The target was 3-demethylubiquinone-9 3-methyltransferase from Roseobacteraceae.

Target sequence: MADIFQALDQLDRESVQKIADRLEFRGTFPPFVAMRERYFDRLQLEQRRNVLDMGCGTGVVTRALAARLPSSATLTGSDFSADFIEFARQYAAAEGLQDRLSFELADSHATKESADKFDLVVLHTLVSHVVDPSQVLKEAARLTSPGGRIAVFDGDYASITFGAGDPALNEIALQGLLKTVVANPHVMRQFPEIIAGTGLEVVDFLPEILAEAGEAEFFKSMLDSYSGAMVAAGHLDQDSAQRWSATHLDASERGTFFGSCNFMTYVLRKA

Starting nanobody, numbered sequentially along the chain: QVQLQESGGGLVQPGGSLRLSCAASGTLQGRRILGWYRQAPGKERELVASIAILWILVYAESVEGRFTISRDNVKNTLYLQMNSLKPEDTAMYYCRDRDTGSWGQGTQVTVSS

Predicted complex (target, then binder):
């Protein structure tokens, strides 16, 4: 059994590496870095002593927090994927952070950590793709010490829009896209209701927009990758998907592209 | 215990198409890495395509441009759309949840001239 799993892991390590590379690219893309640094400025990071990056992926945000926290602070990243945790440790070591950070395998809906352990819990691009966002927020609240903070950053993915071509086709394609690639596309606009069920206090709210006018960079990868996925899942017919992606890619080549998506950060306090 | 069940395999002529499905016993939401693999007679199992969170898609070079991995969060189903099939695509196809290590039982695809 162990020998078989070891051989299979070696054979597809290149694929897992490609996944890790794309997570790192997204997390280091300058508009996302800028949005992240803006909400970091609202967390009083110089005062934090025990910090959790919940749903850390390959650890981009965990490493970014390390640069802003006191050297005496404890900083932990957690994720459900053993593969992502392995890469998170690897990337932290490559930056000389192996003794500064710890990474743990955990289910964000129900961790094994003690209540009130952390004075800051960060949920960065997590709630849009978990099974139960309300349960994840309740777990984050349980883990946060009284007076501590929770930061929730994610896209309002139902707000994605494209400017070129036929507005009706753009709307149909958006609906197919959201069914294919986003588990909770409305969660951030619904978050005030989710927060109300927890007893947490909203102490800050940062609205953001990621927009590209003229040439697509972030949205180009979406157009390249997802038109086929929508067809394969049965959410958009092949002719419509081809017209949709070609319209926007051609607009980008001509310098007439427009695409945008809203992003939001809620900063919460536990009483 | 995650149970995975593939379907949609069969016999097809070169240039044809098939759509494979993988039904999971629970929700696919929150699963980090899902994939399709294949094993041809006398050969080792190889990765065909992977789908990860945050809409990351990865393909083997041999199938890129012809095959498309996708998922339906409502139906809790992973798909592999296979177009422009070639005789060398003949294999048993398996889905895998990499985070738990679970495999399906496989579905046979045969591309015969």
């Amino acid at each position: 059994m162990a020998d078989i799993f070891q051989a299979l892991d070696q054979l597809d390590r290149e694929s897992v590496q490609k996944i890790a590379d794309r997570l790192e690219f997204r997390g280091t893309f300058p508009p996302f870095v800028a949005m992240r640094e803006r909400y970091f400025d609202r967390l009083q990071l110089e005062q934090r002593r025990n910090v959790l990056d919940m749903g850390c992926g390959t650890g981009v945000v965990t490493r970014a927090l390390a640069a802003r926290l006191p050297s005496s602070a404890t900083l932990t990243g957690s994720d459900f994927s053993a593969d992502f945790i392995e890469f998170a440790r690897q990337y932290a070591a490559a930056e000389g952070l192996q003794d500064r950070l710890s990474f743990e395998l955990a289910d964000s809906h129900a961790t094994k950590e003690s209540a009130d352990k952390f004075d800051l819990v960060v949920l960065h691009t997590l709630v849009s793709h978990v099974v139960d966002p309300s349960q994840v927020l309740k777990e984050a609240a349980r883990l946060t010490s009284p007076g501590g903070r929770i930061a929730v950053f994610d896209g309002d993915y139902a707000s994605i829009t494209f400017g070129a071509g036929d507005p009706a086709l753009n709307e149909i394609a958006l609906q197919g896209l959201l069914k294919t690639v986003v588990a909770n596309p409305h969660v951030m606009r619904q978050f005030p209701e989710i927060i109300a069920g927890t007893g947490l206090e909203v102490v800050d709210f940062l609205p953001e927009i990621l927009a590209e006018a003229g040439e697509a960079e972030f949205f180009k990868s979406m157009l390249d990758s997802y038109s086929g996925a929508m067809v394969a899942a049965g959410h958009l017919d092949q002719d419509s998907a081809q017209r949709w992606s070609a319209t926007h890619l051609d607009a980008s080549e001509r310098g007439t592209f427009f695409g945008s998506c809203n992003f939001m950060t809620y900063v919460l306090r536990k009483a | 215990q995650v149970q995975l069940q593939e379907s949609g395999g069969g016999l097809v002529q070169p240039g044809g198409s098939l759509r494979l499905s993988c039904a999971a016993s629970g929700t696919l939401q929150g699963r980090r890495i899902l994939g399709w693999y294949r094993q041809a007679p006398g050969k080792e199992r190889e990765l065909v395509a992977s789908i990860a969170i945050l809409w990351i898609l990865v393909y083997a070079e041999s199938v890129e441009g012809r095959f498309t991995i996708s998922r339906d969060n409502v139906k809790n189903t992973l798909y592999l759309q296979m177009n422009s099939l070639k005789p060398e695509d003949t294999a048993m196809y398996y889905c895998r949840d990499r985070d738990t290590g679970s495999w399906g039982q496989g579905t046979q695809v045969t591309v015969s001239s």

None of these binders was made or assayed; all structures and binding effects are predictions.

In round 1, L54N with L57H probably impaired binding severely, according to the prediction. Both leucines sat in the binder's CDR2. Leu54 had rested against target Leu23 and Arg26, while Leu57 touched target Ser225 and Tyr226 and made a backbone hydrogen bond to Arg22. The variant could not be placed reliably, perhaps because polar side chains replaced greasy ones. The starting design remained the baseline.

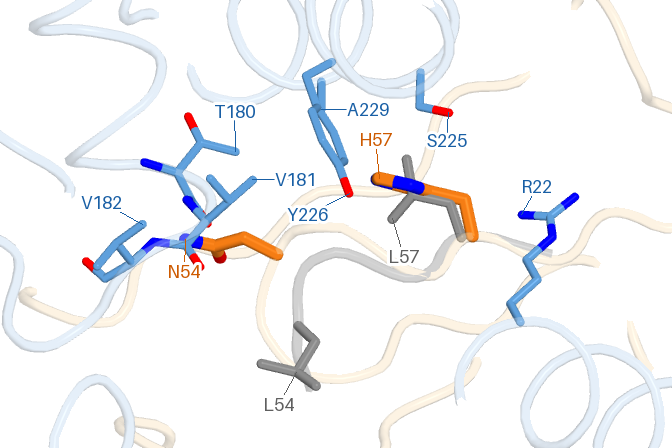
L54N and L57H are overlaid on the baseline pose near target Arg22, Val181 and Tyr226, with old side chains gray, new ones orange and target residues blue. Here and below, any dashes link polar atoms that lie close in one sampled model; only those that persist from model to model count as bonds in the text.

Round 2 raised a flag on L57D with D99R: a large predicted affinity loss. Binder Asp99, in CDR3, had touched target Phe80 and lain near the like charge of Asp83, so arginine looked reasonable on charge alone. However, the variant had no dependable pose. Putting a carboxylate where binder Leu57 had met target Tyr226 may have outweighed any benefit. Neither mutation was kept.

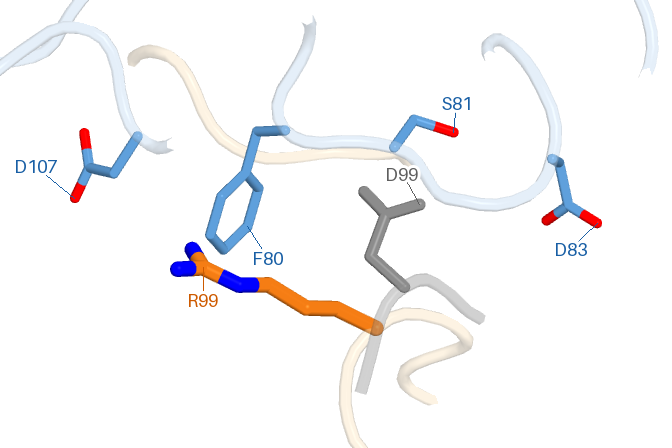
D99R is overlaid on the baseline pose beside target Phe80, Ser81 and Asp83.

Round 3, T27V with R98G, was worth a look because it was predicted to weaken binding sharply. Binder Thr27, in CDR1, had touched target Val131, a plausible partner for valine. Binder Arg98, in CDR3, had formed salt bridges with target Asp12 and Asp83 and leaned on Val16. Glycine could do none of this, which may explain why no credible complex emerged. The baseline stood.

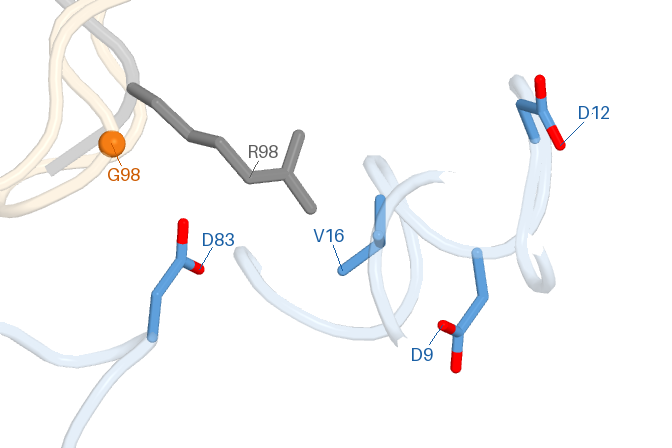
R98G is shown with target Asp12, Val16 and Asp83.

In round 4, R32S with I53M probably improved binding, going by the prediction. At CDR1 position 32, serine gave up arginine's salt bridge with target Asp79 and its contact with Ser81, but still touched Phe84. In CDR2, Met53 kept isoleucine's contact with target Phe84 and also reached His129. Its neighbors shifted too: binder Leu54 moved from target Leu23 to Val181 and Val182, while binder Trp55 left target Tyr157 and Val181 for Leu23. Better nonpolar packing may have repaid the lost salt bridge, though neither mutation could be credited alone. This variant became the baseline.

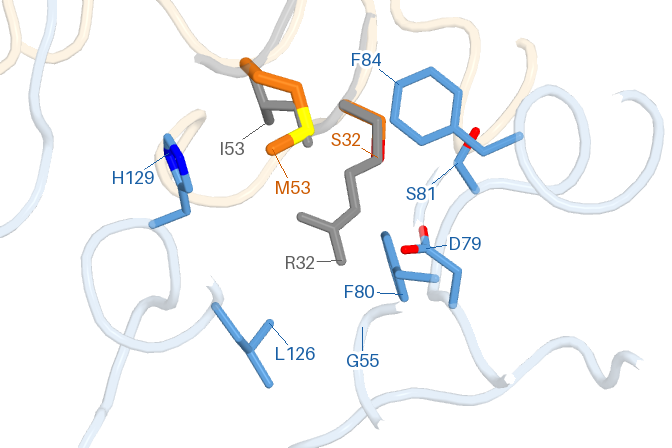
R32S and I53M are shown with target Asp79, Ser81, Phe84 and His129.

Round 5 put a flag on W55A with I56V: affinity was predicted to fall steeply. Binder Trp55 had covered target Leu23 and Arg26. Alanine kept the backbone hydrogen bond to target Tyr226 and touched that residue, but lost the other contacts. Binder Val56 still met target Ile19 and Arg22 but no longer reached Leu23, and binder Leu54 lost target Val181 and Val182. The smaller side chains apparently left this nonpolar surface underfilled, and both mutations were dropped.

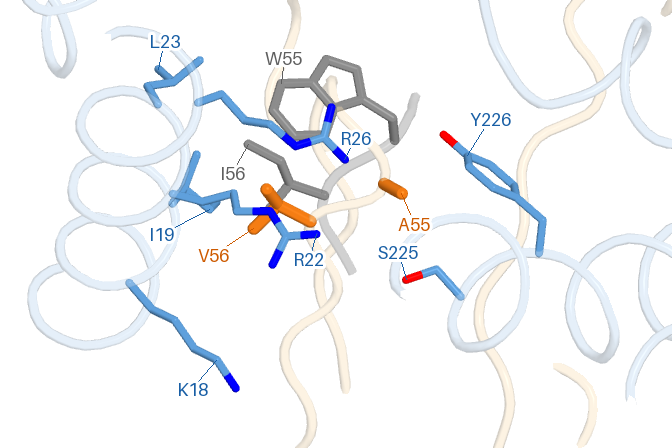
W55A and I56V are shown with target Ile19, Arg22, Leu23, Arg26 and Tyr226.

In round 6, G30D with L54K deserved a look because modelled binding became much weaker. Binder Gly30, in CDR1, had only grazed the target, whereas aspartate hydrogen-bonded to target His129 and the backbone of Ala183. Binder Lys54 stayed on target Val181 and Val182, trading Ala183 for Thr180. The added bonds did not explain the result; the cost of placing charges against a largely nonpolar loop might. The baseline was unchanged.

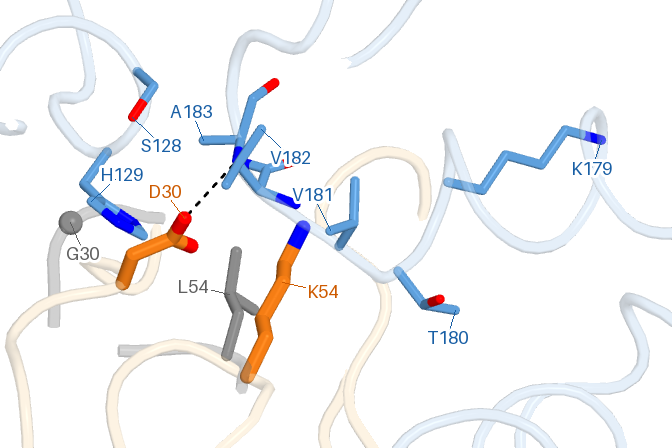
L54K and G30D are shown with target His129, Thr180, Val181, Val182 and Ala183.

In round 7, I56L with L57P was probably very damaging to binding, as modelled. Binder Leu56 lost isoleucine's contacts with target Ile19 and Leu23, staying on Arg22 and reaching Ser225. Binder Pro57 lost target Ser225, and both new residues made backbone hydrogen bonds to target Arg22. Different branching and proline's rigidity may have drawn CDR2 off the helix's hydrophobic face. The pair was discarded.

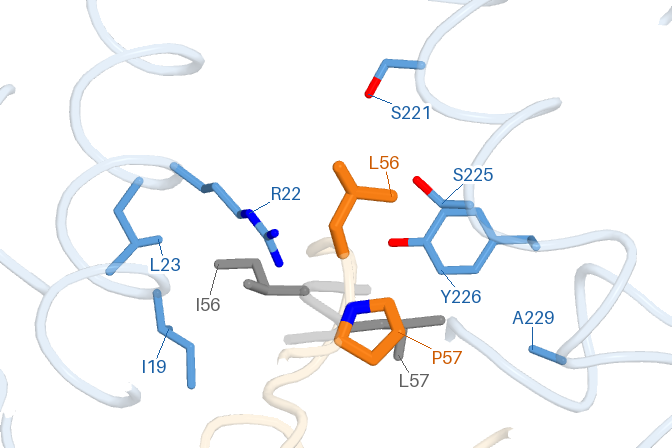
I56L and L57P are shown with target Ile19, Arg22, Leu23 and Ser225.

Round 8 brought a flag on S32N with S50Y: a large loss of computed affinity. Binder Asn32 made no lasting contact where serine had touched target Phe84. In CDR2, Tyr50 replaced serine's hydrogen bond to target Ser15 with one to Asp12, and spread over Ser15, Val16 and Ile19. Its bulk may have displaced the loop, since binder Leu54 lost target Val181 and Val182 and binder Trp55 lost target Leu23. The baseline stayed.

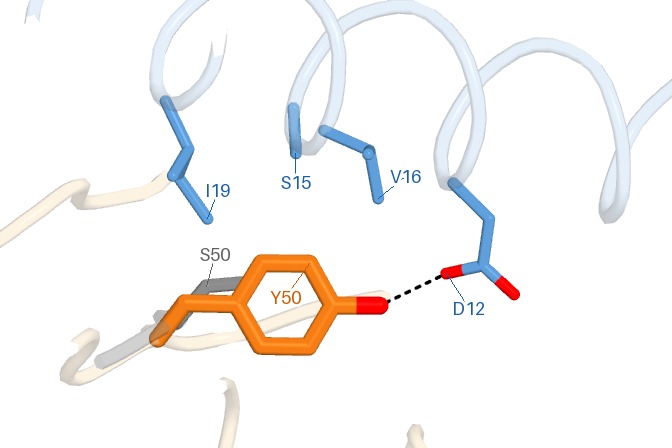
S50Y is shown with target Asp12, Ser15, Val16 and Ile19.

Round 9, S50Q with L54R, merited a look because it was expected to impair binding. Binder Gln50 preserved the hydrogen bond to target Ser15, and binder Arg54 touched target Val181, Val182 and Ala183 just as leucine had. Framework Tyr79 of the binder lost target Ala233. So little changed that the contacts offered no clear explanation, although a charge again sat on the valine patch. Neither mutation was carried forward.

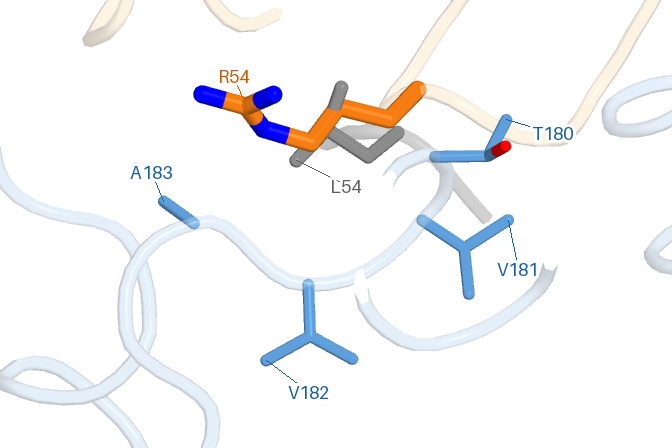
L54R is shown with target Thr180, Val181, Val182 and Ala183.

In round 10, A52K with R98A probably weakened binding greatly, by the prediction. Binder Ala52, in CDR2, had sat against target Ile19, where a long, charged lysine might not fit. Alanine at binder position 98 could not replace the salt bridges to target Asp12 and Asp83. Either change could have accounted for the lack of a trustworthy pose, and the baseline was retained.

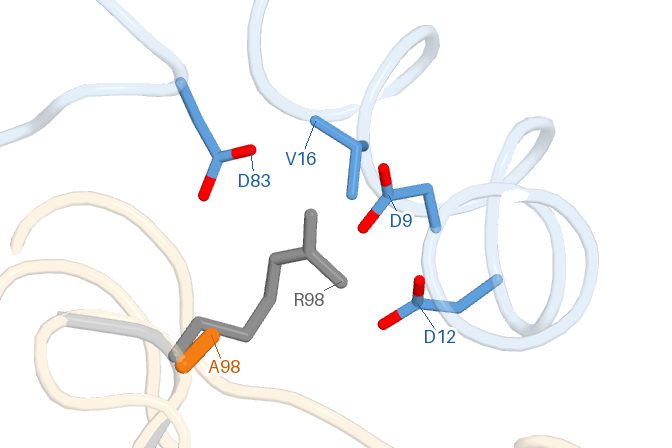
R98A is overlaid on the baseline pose near target Asp12, Val16 and Asp83.

Round 11 raised a flag on Q29S with T100G: a predicted affinity gain. Binder Gln29, in CDR1, had hydrogen-bonded to target Asn184 and the backbone of Val130, and touched Val131 and Ala183. Serine touched target Phe80 instead. CDR3 position 100 had no steady contact before or after. Binder Leu54 gained target His129 as binder Met53 lost it, and binder Arg98 settled against target Asp83, while binder Ile33 lost target Ile19 and Asp83. The contacts did not readily explain the gain, though smaller residues may have let the loops settle. This variant became the baseline.

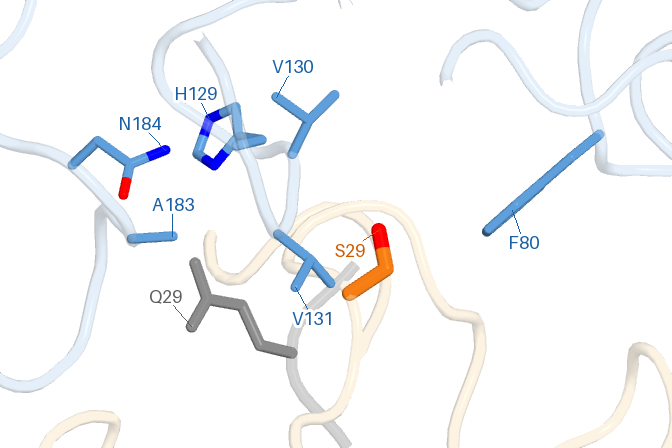
Q29S is shown with target Phe80, Val130, Val131, Ala183 and Asn184.

In round 12, R31H with I56V was worth a look because it lowered predicted affinity. Binder Arg31, in CDR1, had lain among target Gly55, Phe80, Leu126 and His129, with a salt bridge to Asp79 and a hydrogen bond to the Gly55 backbone. Histidine, shorter and mostly neutral, only brushed this site. Binder Val56 again fell short of target Leu23, and binder Gly30 and Asn73 lost backbone hydrogen bonds to target His129 and Lys179, respectively. Both mutations plausibly cost reach, and neither was kept.

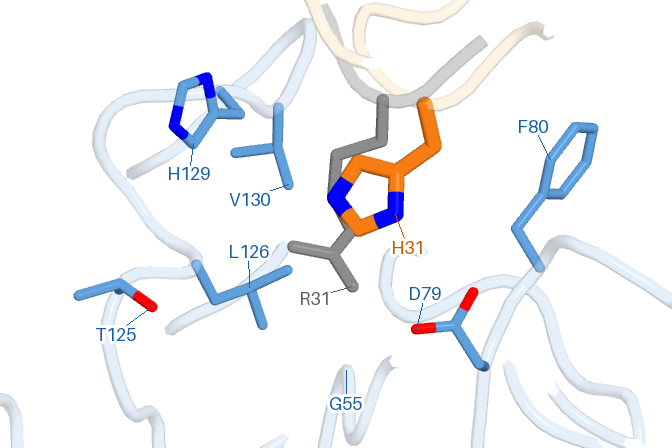
R31H is shown with target Gly55, Asp79, Phe80, Leu126 and His129.

In round 13, M53S with V58T probably impaired binding badly, as computed. Binder Met53 had spanned target Leu23 and Phe84, and binder Val58, also in CDR2, had rested on target Ser15 and Lys18. Both mutations put hydroxyls in place of nonpolar groups, a possible reason why the variant found no convincing pose. The baseline held.

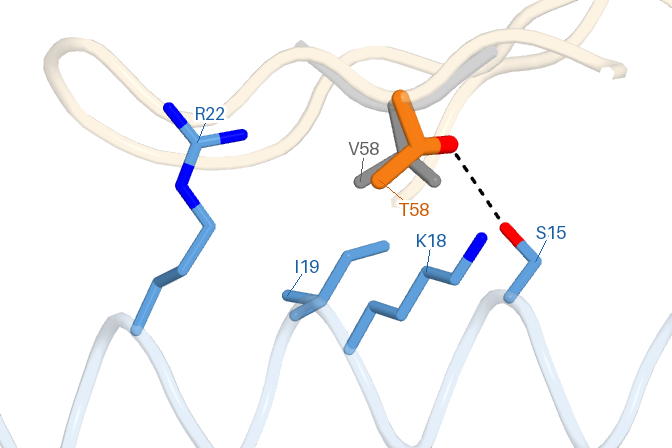
V58T is shown with target Ser15, Lys18, Ile19 and Arg22.

Round 14 put a flag on I56T with R98N: a large expected affinity loss. Threonine offered less nonpolar surface than binder Ile56 had presented to target Ile19, Arg22 and Leu23. Asparagine lacked the length and charge with which binder Arg98 had linked target Asp12 and Asp83. Either loss may have left the pose uncertain, and the pair was dropped.

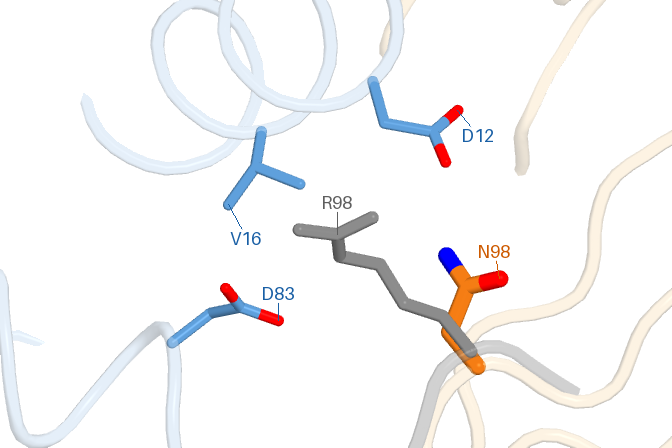
R98N is overlaid on the baseline pose near target Asp12, Val16 and Asp83.

The best design was the round 11 baseline, carrying Q29S, R32S, I53M and T100G. It was predicted to bind far better than the start, with moderate confidence in the interface.

Final sequence: QVQLQESGGGLVQPGGSLRLSCAASGTLSGRSILGWYRQAPGKERELVASIAMLWILVYAESVEGRFTISRDNVKNTLYLQMNSLKPEDTAMYYCRDRDGGSWGQGTQVTVSS

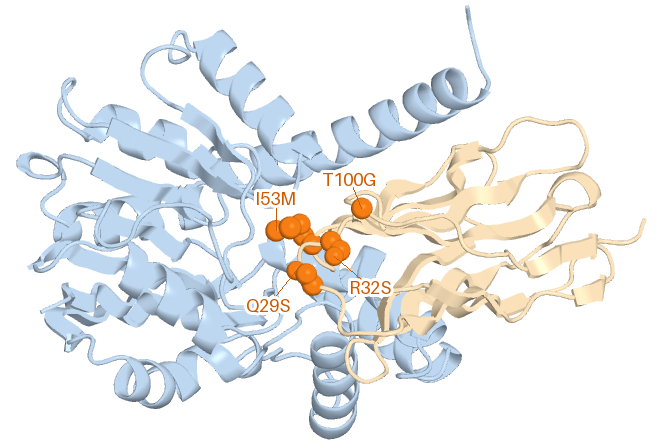
The final complex is shown with the target pale blue, the binder pale orange and the side chains that differ from the start as orange spheres.

Mutations always came in pairs, so preferences at single positions remained inferences. The predictions favored a hydrophobic CDR2: binder Met53 between target Leu23 and Phe84, Leu54 on the target's Val181 to Ala183 loop, Trp55 and Ile56 over target Leu23, Leu57 against target Tyr226, and Val58 by target Ser15 and Lys18. They also favored long, positive side chains at the acidic sites, with binder Arg31 reaching target Asp79 and binder Arg98 linking target Asp12 and Asp83. Small residues suited binder positions 29, 32, 50, 52 and 100.

The changes to avoid, on these predictions, were replacing either arginine, putting polar or charged residues at the hydrophobic CDR2 positions, shrinking or reshaping binder positions 55 to 57, and adding bulk at 50 or 52. Extra hydrogen bonds did not reliably improve predicted binding.